Mutational analysis of a minibinder against stress response protein NhaX

The target was stress response protein NhaX from Rhodobacterales, with the sequence: MFNQIIVAFDGSDHAESAVRAACDIAGRYNAKLHVVHVPQLYDEAFAVGYATVTLPVSTETIQESGASMIARAEEIAKEEGKTFASTNILSGPPGDAILSCARDKDADLVILGRRGLGSLRGVLMGSVSQNLAAHADCAVMTVK

The starting minibinder had the sequence: MDMRLRYVNSDGTRFEVEVRDGKLRIFIRRRDGSFEEKEEEPPSEDFTPEEFVEIFLEVIREN

Predicted starting complex, target first:
């Protein structure tokens, strides 16, 4: 029986499928849905003439990027007739952030896409999925 | 749609249910090391995530 469902969203096609699957399951069990997005944090490089300058990514840029991802997930959920009980923009390693969110929400199910943005034939998503499967106290589902 | 669900219940039994390439597979590994693997036809070619999770819950109840 599922009462609290978390879907991890990074904007990829598989993540969009994961949101739709989460909405379908939540409808069956009248579960609360939570979305989590973990922005990738890396410095930006700019060309100034023939030189390169690296600047840290601002907190505002991180929040704006996270807000855009949450808005996309909310748009998909609305198409499926659902709304999120909470939206979560977290930082740090994605697996650890998702686990922390799952514990905070007493999640019964965590859903994520099989592949994320920037994945090259599954290399990155495999480690996040394995981390979740090894350490989560709830069911972990992937969607392709 | 390919789906995979993994769960470890309170007695340490590991469950995995997946649909991939139109085949439904069920894996059960118990704490004593025993292992079961079954392959079945899904209920329909276009079964939903809701139906998939219902199969998973039935597997949990039966094992």
């Amino acid at each position: 029986m599922f009462n609290q469902i978390i879907v991890a969203f990074d904007g990829s096609d598989h993540a969009e499928s994961a949101v739709r699957a989460a909405c379908d399951i939540a409808g069956r069990y009248n579960a609360k849905l939570h979305v989590v997005h973990v922005p990738q944090l890396y410095d930006e490089a700019f060309a100034v003439g023939y030189a390169t300058v690296t600047l840290p990514v601002s907190t505002e840029t991180i929040q704006e990027s996270g807000a855009s991802m949450i808005a996309r997930a909310e748009e998909i959920a609305k198409e499926e007739g659902k709304t999120f009980a909470s939206t979560n923009i977290l930082s740090g390693p994605p697996g650890d952030a998702i686990l922390s969110c799952a514990r905070d929400k007493d999640a019964d199910l965590v859903i994520l896409g099989r592949r994320g943005l920037g994945s090259l034939r599954g290399v990155l998503m495999g480690s996040v999925s394995q981390n979740l499967a090894a350490h989560a106290d709830c069911a972990v589902m992937t969607v392709k | 749609m390919d789906m995979r669900l993994r769960y470890v219940n309170s007695d340490g039994t590991r469950f995995e249910v997946e649909v991939r390439d139109g085949k439904l597979r069920i894996f059960i590994r118990r704490r004593d090391g025993s292992f079961e693997e079954k392959e079945e036809e899904p209920p329909s070619e276009d079964f939903t995530p809701e139906e998939f999770v219902e199969i998973f819950l039935e597997v949990i109840r039966e094992n």

All structures and outcomes were computed, so statements about binding describe predicted interfaces that no experiment has checked.

The first variant, p.Arg4Ile, ranked better than the starting design and became the reference, the design on which further mutations were made. On the binder's first strand, Arg4 had placed a positive charge near target Arg114. Isoleucine packed against that arginine and kept the backbone hydrogen bond to target Thr142, so relief of repulsion was a likely explanation.

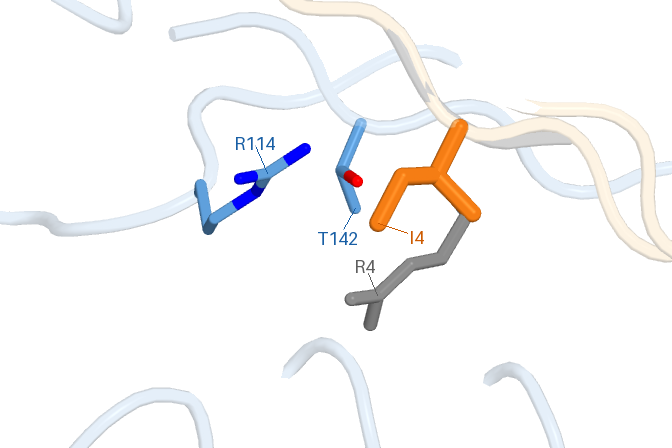
The p.Arg4Ile site with target Arg114 and Thr142, showing the old side chain in gray, the new in orange and target residues in blue. Dashes in these pictures mark polar contacts in a single prediction; some don't hold up in repeat predictions, and the text doesn't count them.

The combination p.Asp2Tyr/p.Glu54Tyr/p.Leu57Phe ranked far worse. Strand residue Asp2 had paired with target Lys144, while on the binder's helix Glu54 had formed a salt bridge to target Arg28 and Leu57 had rested on target Phe2 and Tyr29. The variant could not be placed reliably, leaving lost charges and added bulk as possible causes.

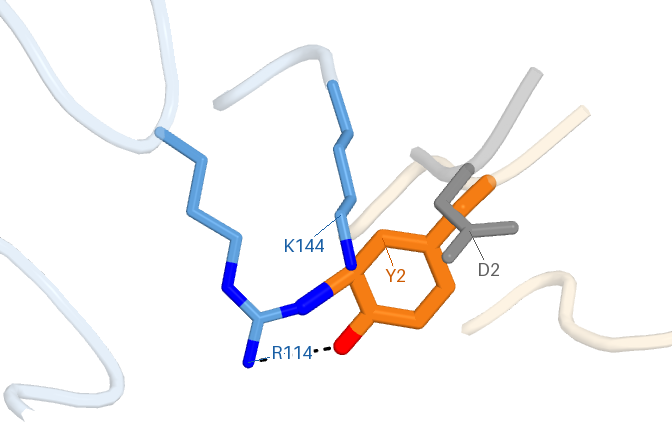
The p.Asp2Tyr site with target Arg114 and Lys144.

With p.Leu5Asn/p.Phe52Glu/p.Val53Tyr, the binder came out far behind in the prediction and had no dependable docking position. Its Leu5 and Phe52 had met target Met141 from strand and helix, and Val53 had touched target Phe2, Ile25 and Tyr29. Polar or oversized side chains probably suited this hydrophobic surface poorly, although their effects were not separated.

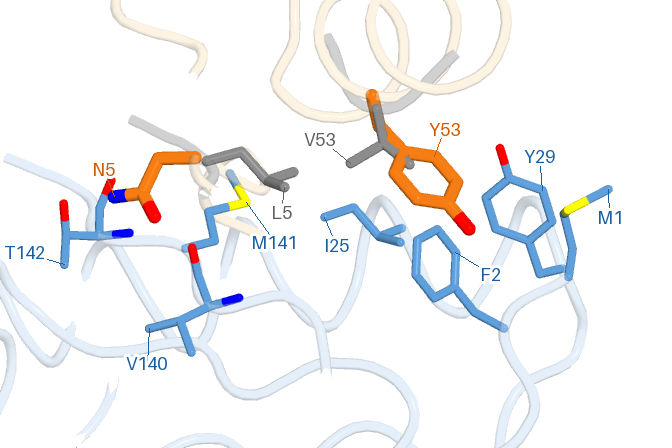
Mutations p.Val53Tyr and p.Leu5Asn, overlaid on the reference pose, with target Phe2, Ile25, Tyr29 and Met141.

The helix mutation p.Glu50Asp ranked about level with the reference and was not kept. The shorter acid preserved the salt bridge to target Arg28 and the backbone hydrogen bond to target Asp24. It also packed against Asp24, but the two negative charges remained close.

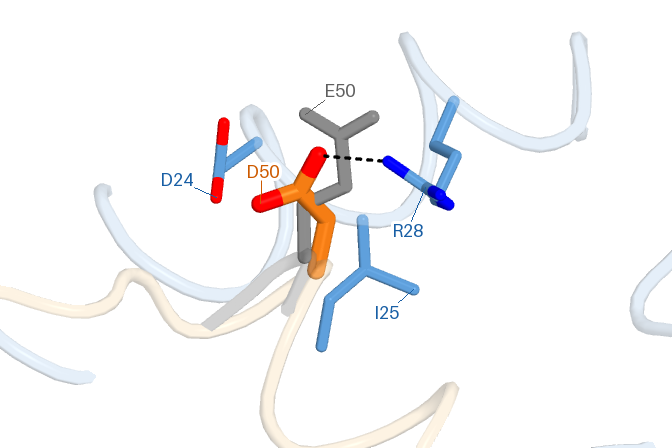
The p.Glu50Asp site with target Asp24, Ile25 and Arg28.

The mutation p.Val53Ala was predicted to boost binding and was carried forward. Valine had reached from the helix to target Phe2, Ile25 and Tyr29, whereas alanine touched only Ile25 in this model. Reduced contact did not itself explain the gain, but alanine favors helices and its small size may have let the helix settle more comfortably.

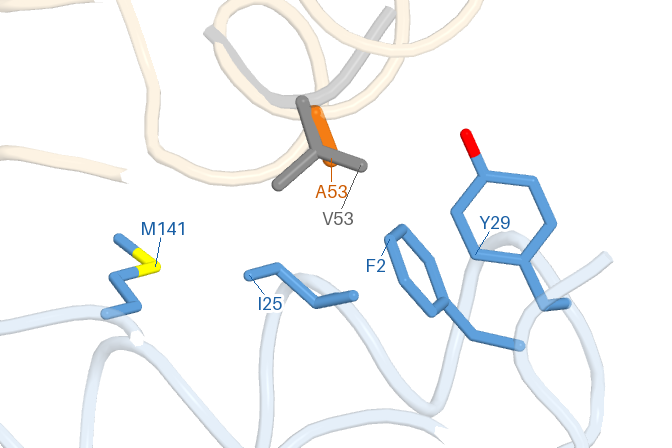
The p.Val53Ala site with target Phe2, Ile25, Tyr29 and Met141.

The pair p.Tyr7Phe/p.Phe56Leu ranked far worse than this new reference. On the strand, phenylalanine retained the packing of Tyr7 against target Cys138 and Ala139. On the helix, Phe56 had lain against target Phe2 and Ala139, but leucine only grazed Ala139, and binder Ala53 now met Phe2. Either the missing hydroxyl or the altered helix packing could have been responsible.

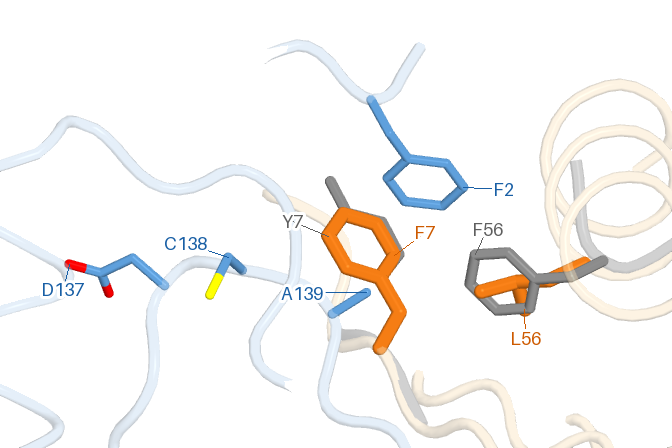
Mutations p.Tyr7Phe and p.Phe56Leu with target Phe2, Asp137, Cys138 and Ala139.

On its own, p.Met3Arg was predicted to diminish binding greatly, and no reliable bound arrangement emerged. Binder Met3 had packed from the strand against target Met141, suggesting that a long, charged side chain was poorly accommodated on this hydrophobic face.

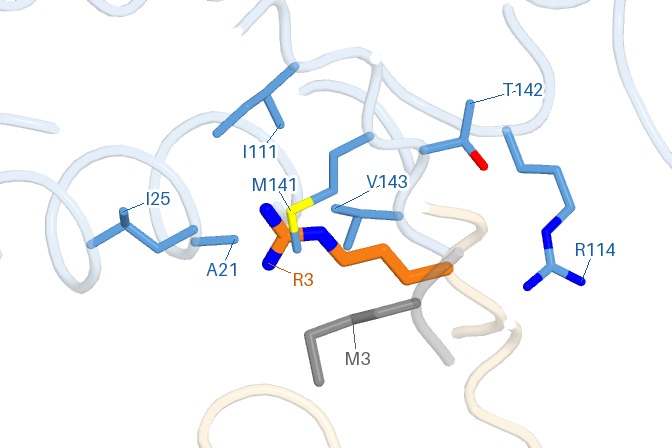
Mutation p.Met3Arg, overlaid on the reference pose, with target residues including Ile25, Met141 and Val143.

The variant p.Pro49His left the ranking essentially unchanged. Proline had joined the helix to target Ala21, Asp24 and Ile25; histidine gave up Ile25 but formed a hydrogen bond to Asp24. That gain may have been offset, since binder Glu50 also lost its backbone bond to Asp24 and binder Met1 parted from target Val143.

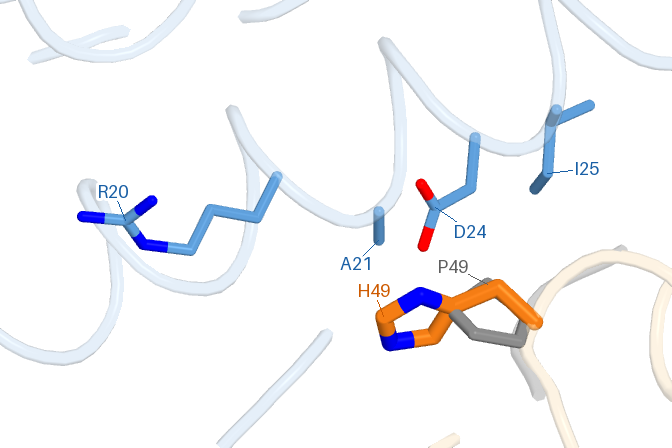
The p.Pro49His site with target Arg20, Ala21, Asp24 and Ile25.

For p.Glu58Ala, predicted binding stayed about the same. Neither side chain at this helix position engaged the target consistently, which probably explained the tolerance, although binder Leu57 lost a contact with target Met1.

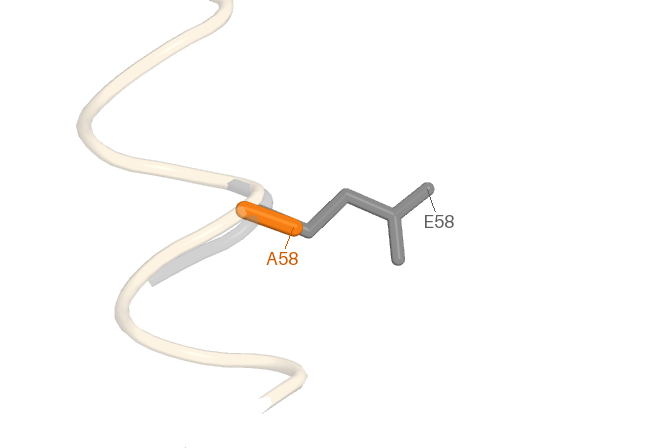
The p.Glu58Ala site, with no target residue near enough to draw.

The combination p.Ile4Thr/p.Glu54Pro/p.Phe56Met came out behind in the prediction. Threonine kept the backbone bond to target Thr142 without packing on target Arg114, and methionine made no lasting contact. Proline touched target Arg28 but gave up the salt bridge to it and a hydrogen bond to target Tyr29. Proline within a helix was a plausible liability, though it was not tested alone.

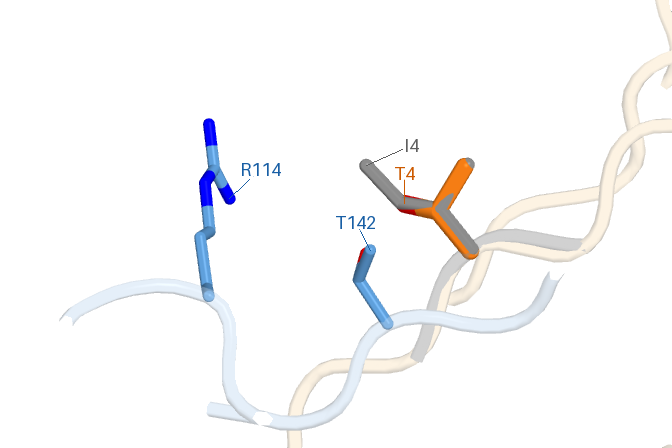
The p.Ile4Thr site with target Arg114 and Thr142.

The variant p.Arg6Met/p.Pro49Glu/p.Ala53Tyr ranked far worse, and its placement was uncertain. Strand residue Arg6 had touched target Met125 and paired with the backbone of target Val140. Glutamate at position 49 might have been repelled by target Asp24, and tyrosine might have crowded target Ile25, but no single cause could be assigned.

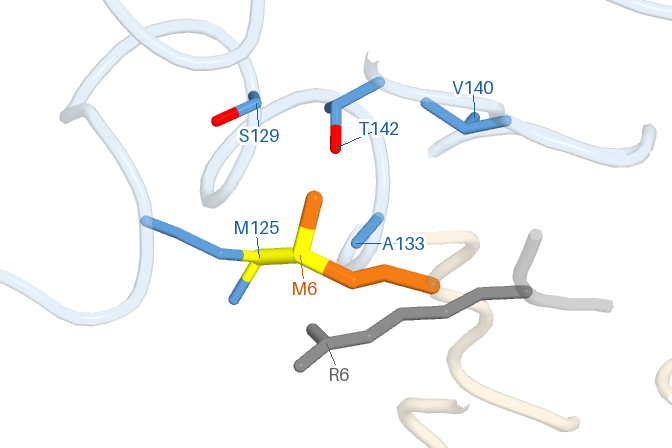
The p.Arg6Met site with target residues including Met125, Ala133 and Val140.

With p.Ile4Val, the prediction was on a par with the reference. Valine lost the packing against target Arg114 while retaining the backbone bond to target Thr142. The earlier gain at this position therefore seemed to owe more to removing arginine than to packing by isoleucine.

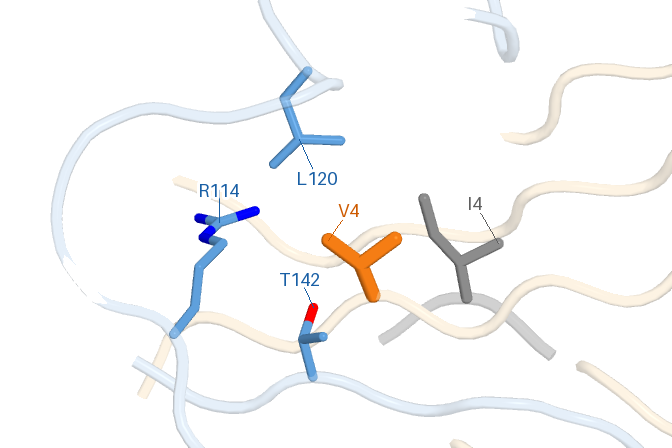
The p.Ile4Val site with target Arg114, Leu120 and Thr142.

The helix pair p.Glu50Ala/p.Glu54Asp came out ahead in the prediction and became the reference. Ala50 surrendered a salt bridge to target Arg28 but removed the negative charge beside target Asp24, packing on both and keeping its backbone bond. Asp54 maintained its position's salt bridge to Arg28 and hydrogen bond to target Tyr29, and added a backbone hydrogen bond to that tyrosine. Either reduced repulsion or the added bonding may have helped.

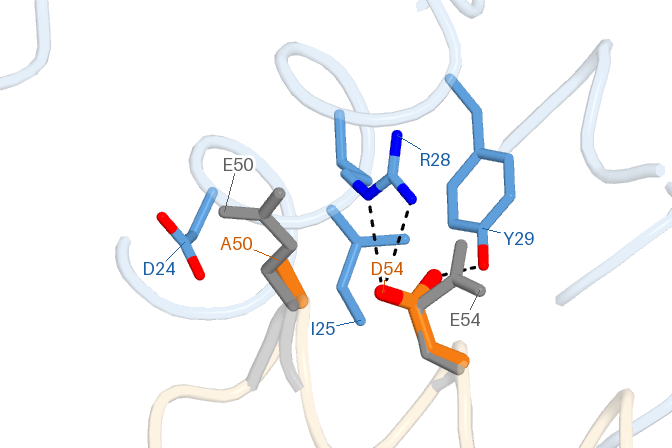
Mutations p.Glu50Ala and p.Glu54Asp with target Asp24, Ile25, Arg28 and Tyr29.

Together, p.Ala50Tyr/p.Ala53Ile were predicted to diminish binding sharply. The larger residues met the same partners as the alanines in the current reference: target Asp24 and Arg28 for position 50, and target Phe2, Ile25 and Tyr29 for position 53. However, binder Asp54 lost its backbone bond to Tyr29, hinting that extra bulk had displaced the helix.

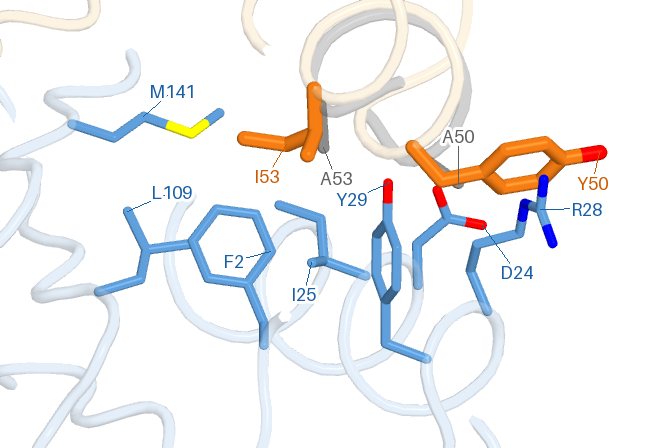
Mutations p.Ala50Tyr and p.Ala53Ile with target residues including Phe2, Asp24, Ile25, Arg28 and Tyr29.

The single mutation p.Pro49Asn ranked far worse. Asparagine kept the packing against target Ala21, Asp24 and Ile25 and added a backbone bond to Asp24, while binder Ala50 stopped packing on Asp24 and binder Met1 left target Val143. These shifts did not readily explain so large a drop; proline's rigidity near the start of the helix may have mattered, although histidine had been tolerated.

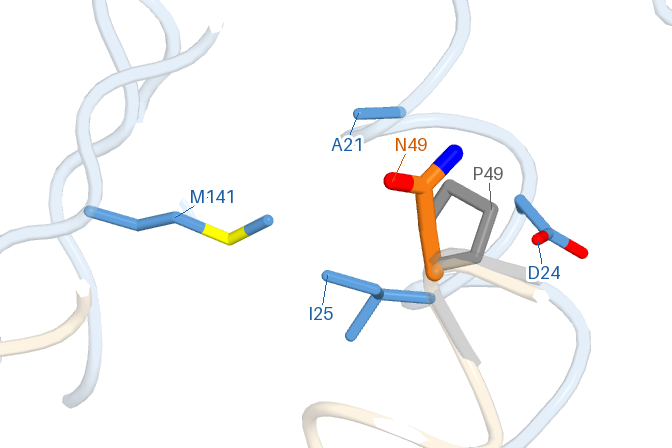
The p.Pro49Asn site with target Ala21, Asp24, Ile25 and Met141.

The mutation p.Phe56Asn made little difference to predicted binding and was not retained. Packing from this helix position against target Phe2 and Ala139 disappeared, but binder Leu5 reached Ala139 and binder Tyr7 reached target Met1, perhaps in compensation. Loss of this ring alone thus seemed insufficient to explain the earlier setbacks involving position 56.

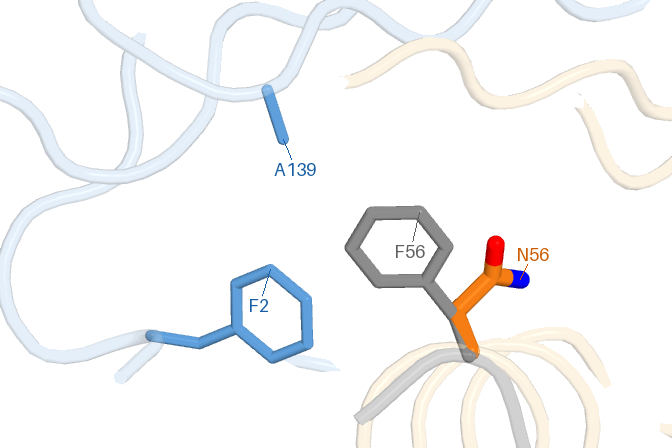
The p.Phe56Asn site with target Phe2 and Ala139.

The pair p.Ile4Thr/p.Asp54Glu ranked alongside the reference. Threonine preserved the backbone pairing with target Thr142. Glutamate still hydrogen-bonded to target Tyr29 but lacked the backbone bond to it and the salt bridge to target Arg28, suggesting that neither was indispensable here.

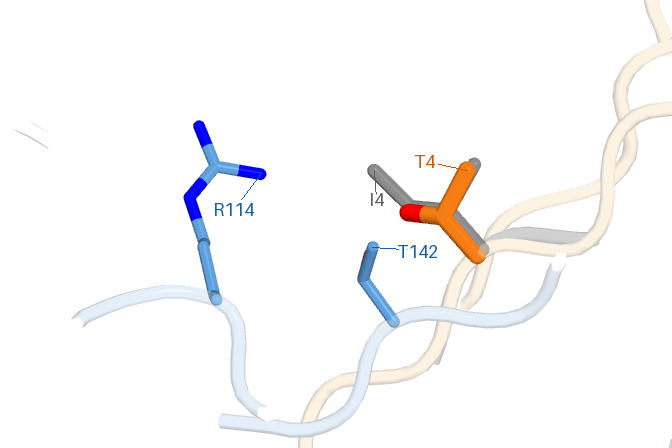
Mutation p.Ile4Thr beside target Arg114 and Thr142.

The strand variant p.Ile4His/p.Leu5Val/p.Arg6Val ranked better and became the reference. His4 kept the backbone bond to target Thr142, Val5 still packed on target Met141, and Val6 added packing against target Ala133 while remaining paired with target Val140. Binder Asp2 also gained packing on target Lys144, whereas binder Met3 left Met141. Valine's preference for strands and the new hydrophobic contact may have contributed, but no mutation was isolated.

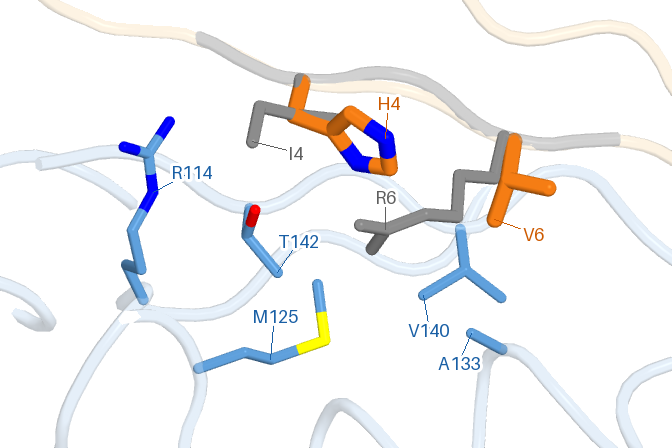
Mutations p.Arg6Val and p.Ile4His with target Arg114, Met125, Ala133, Val140 and Thr142.

This variant, p.Arg4His/p.Leu5Val/p.Arg6Val/p.Glu50Ala/p.Val53Ala/p.Glu54Asp relative to the start, was the best overall. It ranked far better than the starting design and had a confidently predicted interface. Its sequence was: MDMHVVYVNSDGTRFEVEVRDGKLRIFIRRRDGSFEEKEEEPPSEDFTPAEFADIFLEVIREN

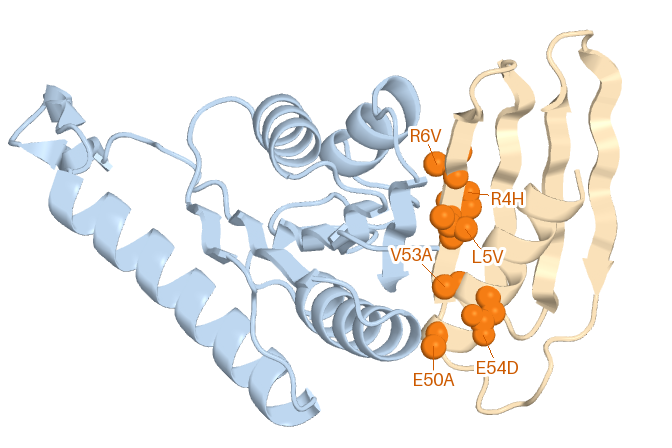
The final complex, with the target in pale blue, the binder in pale orange and side chains differing from the start as orange spheres.

Overall, the predictions favored a binder strand whose positions 2, 4 and 6 paired through the backbone with target Lys144, Thr142 and Val140. Position 4 accepted several uncharged side chains in preference to arginine near target Arg114. The best design had valines at 5 and 6, against target Met141 and Ala133, and retained Tyr7 against target Cys138 and Ala139. Arginine in place of binder Met3 was strongly disfavored.

On the helix, the predictions favored Pro49 against target Ala21 and Ile25, small uncharged residues at 50 and 53, and an acid at 54 near target Arg28 and Tyr29. Binder Phe52 and Leu57 supplied hydrophobic cover for target Met141, Phe2 and Tyr29, while positions 56 and 58 each tolerated a substitution. The changes to avoid were asparagine at 49 and, on the less certain evidence of combined mutations, bulk at 50 or 53, proline at 54 and polar residues at 5 or 52.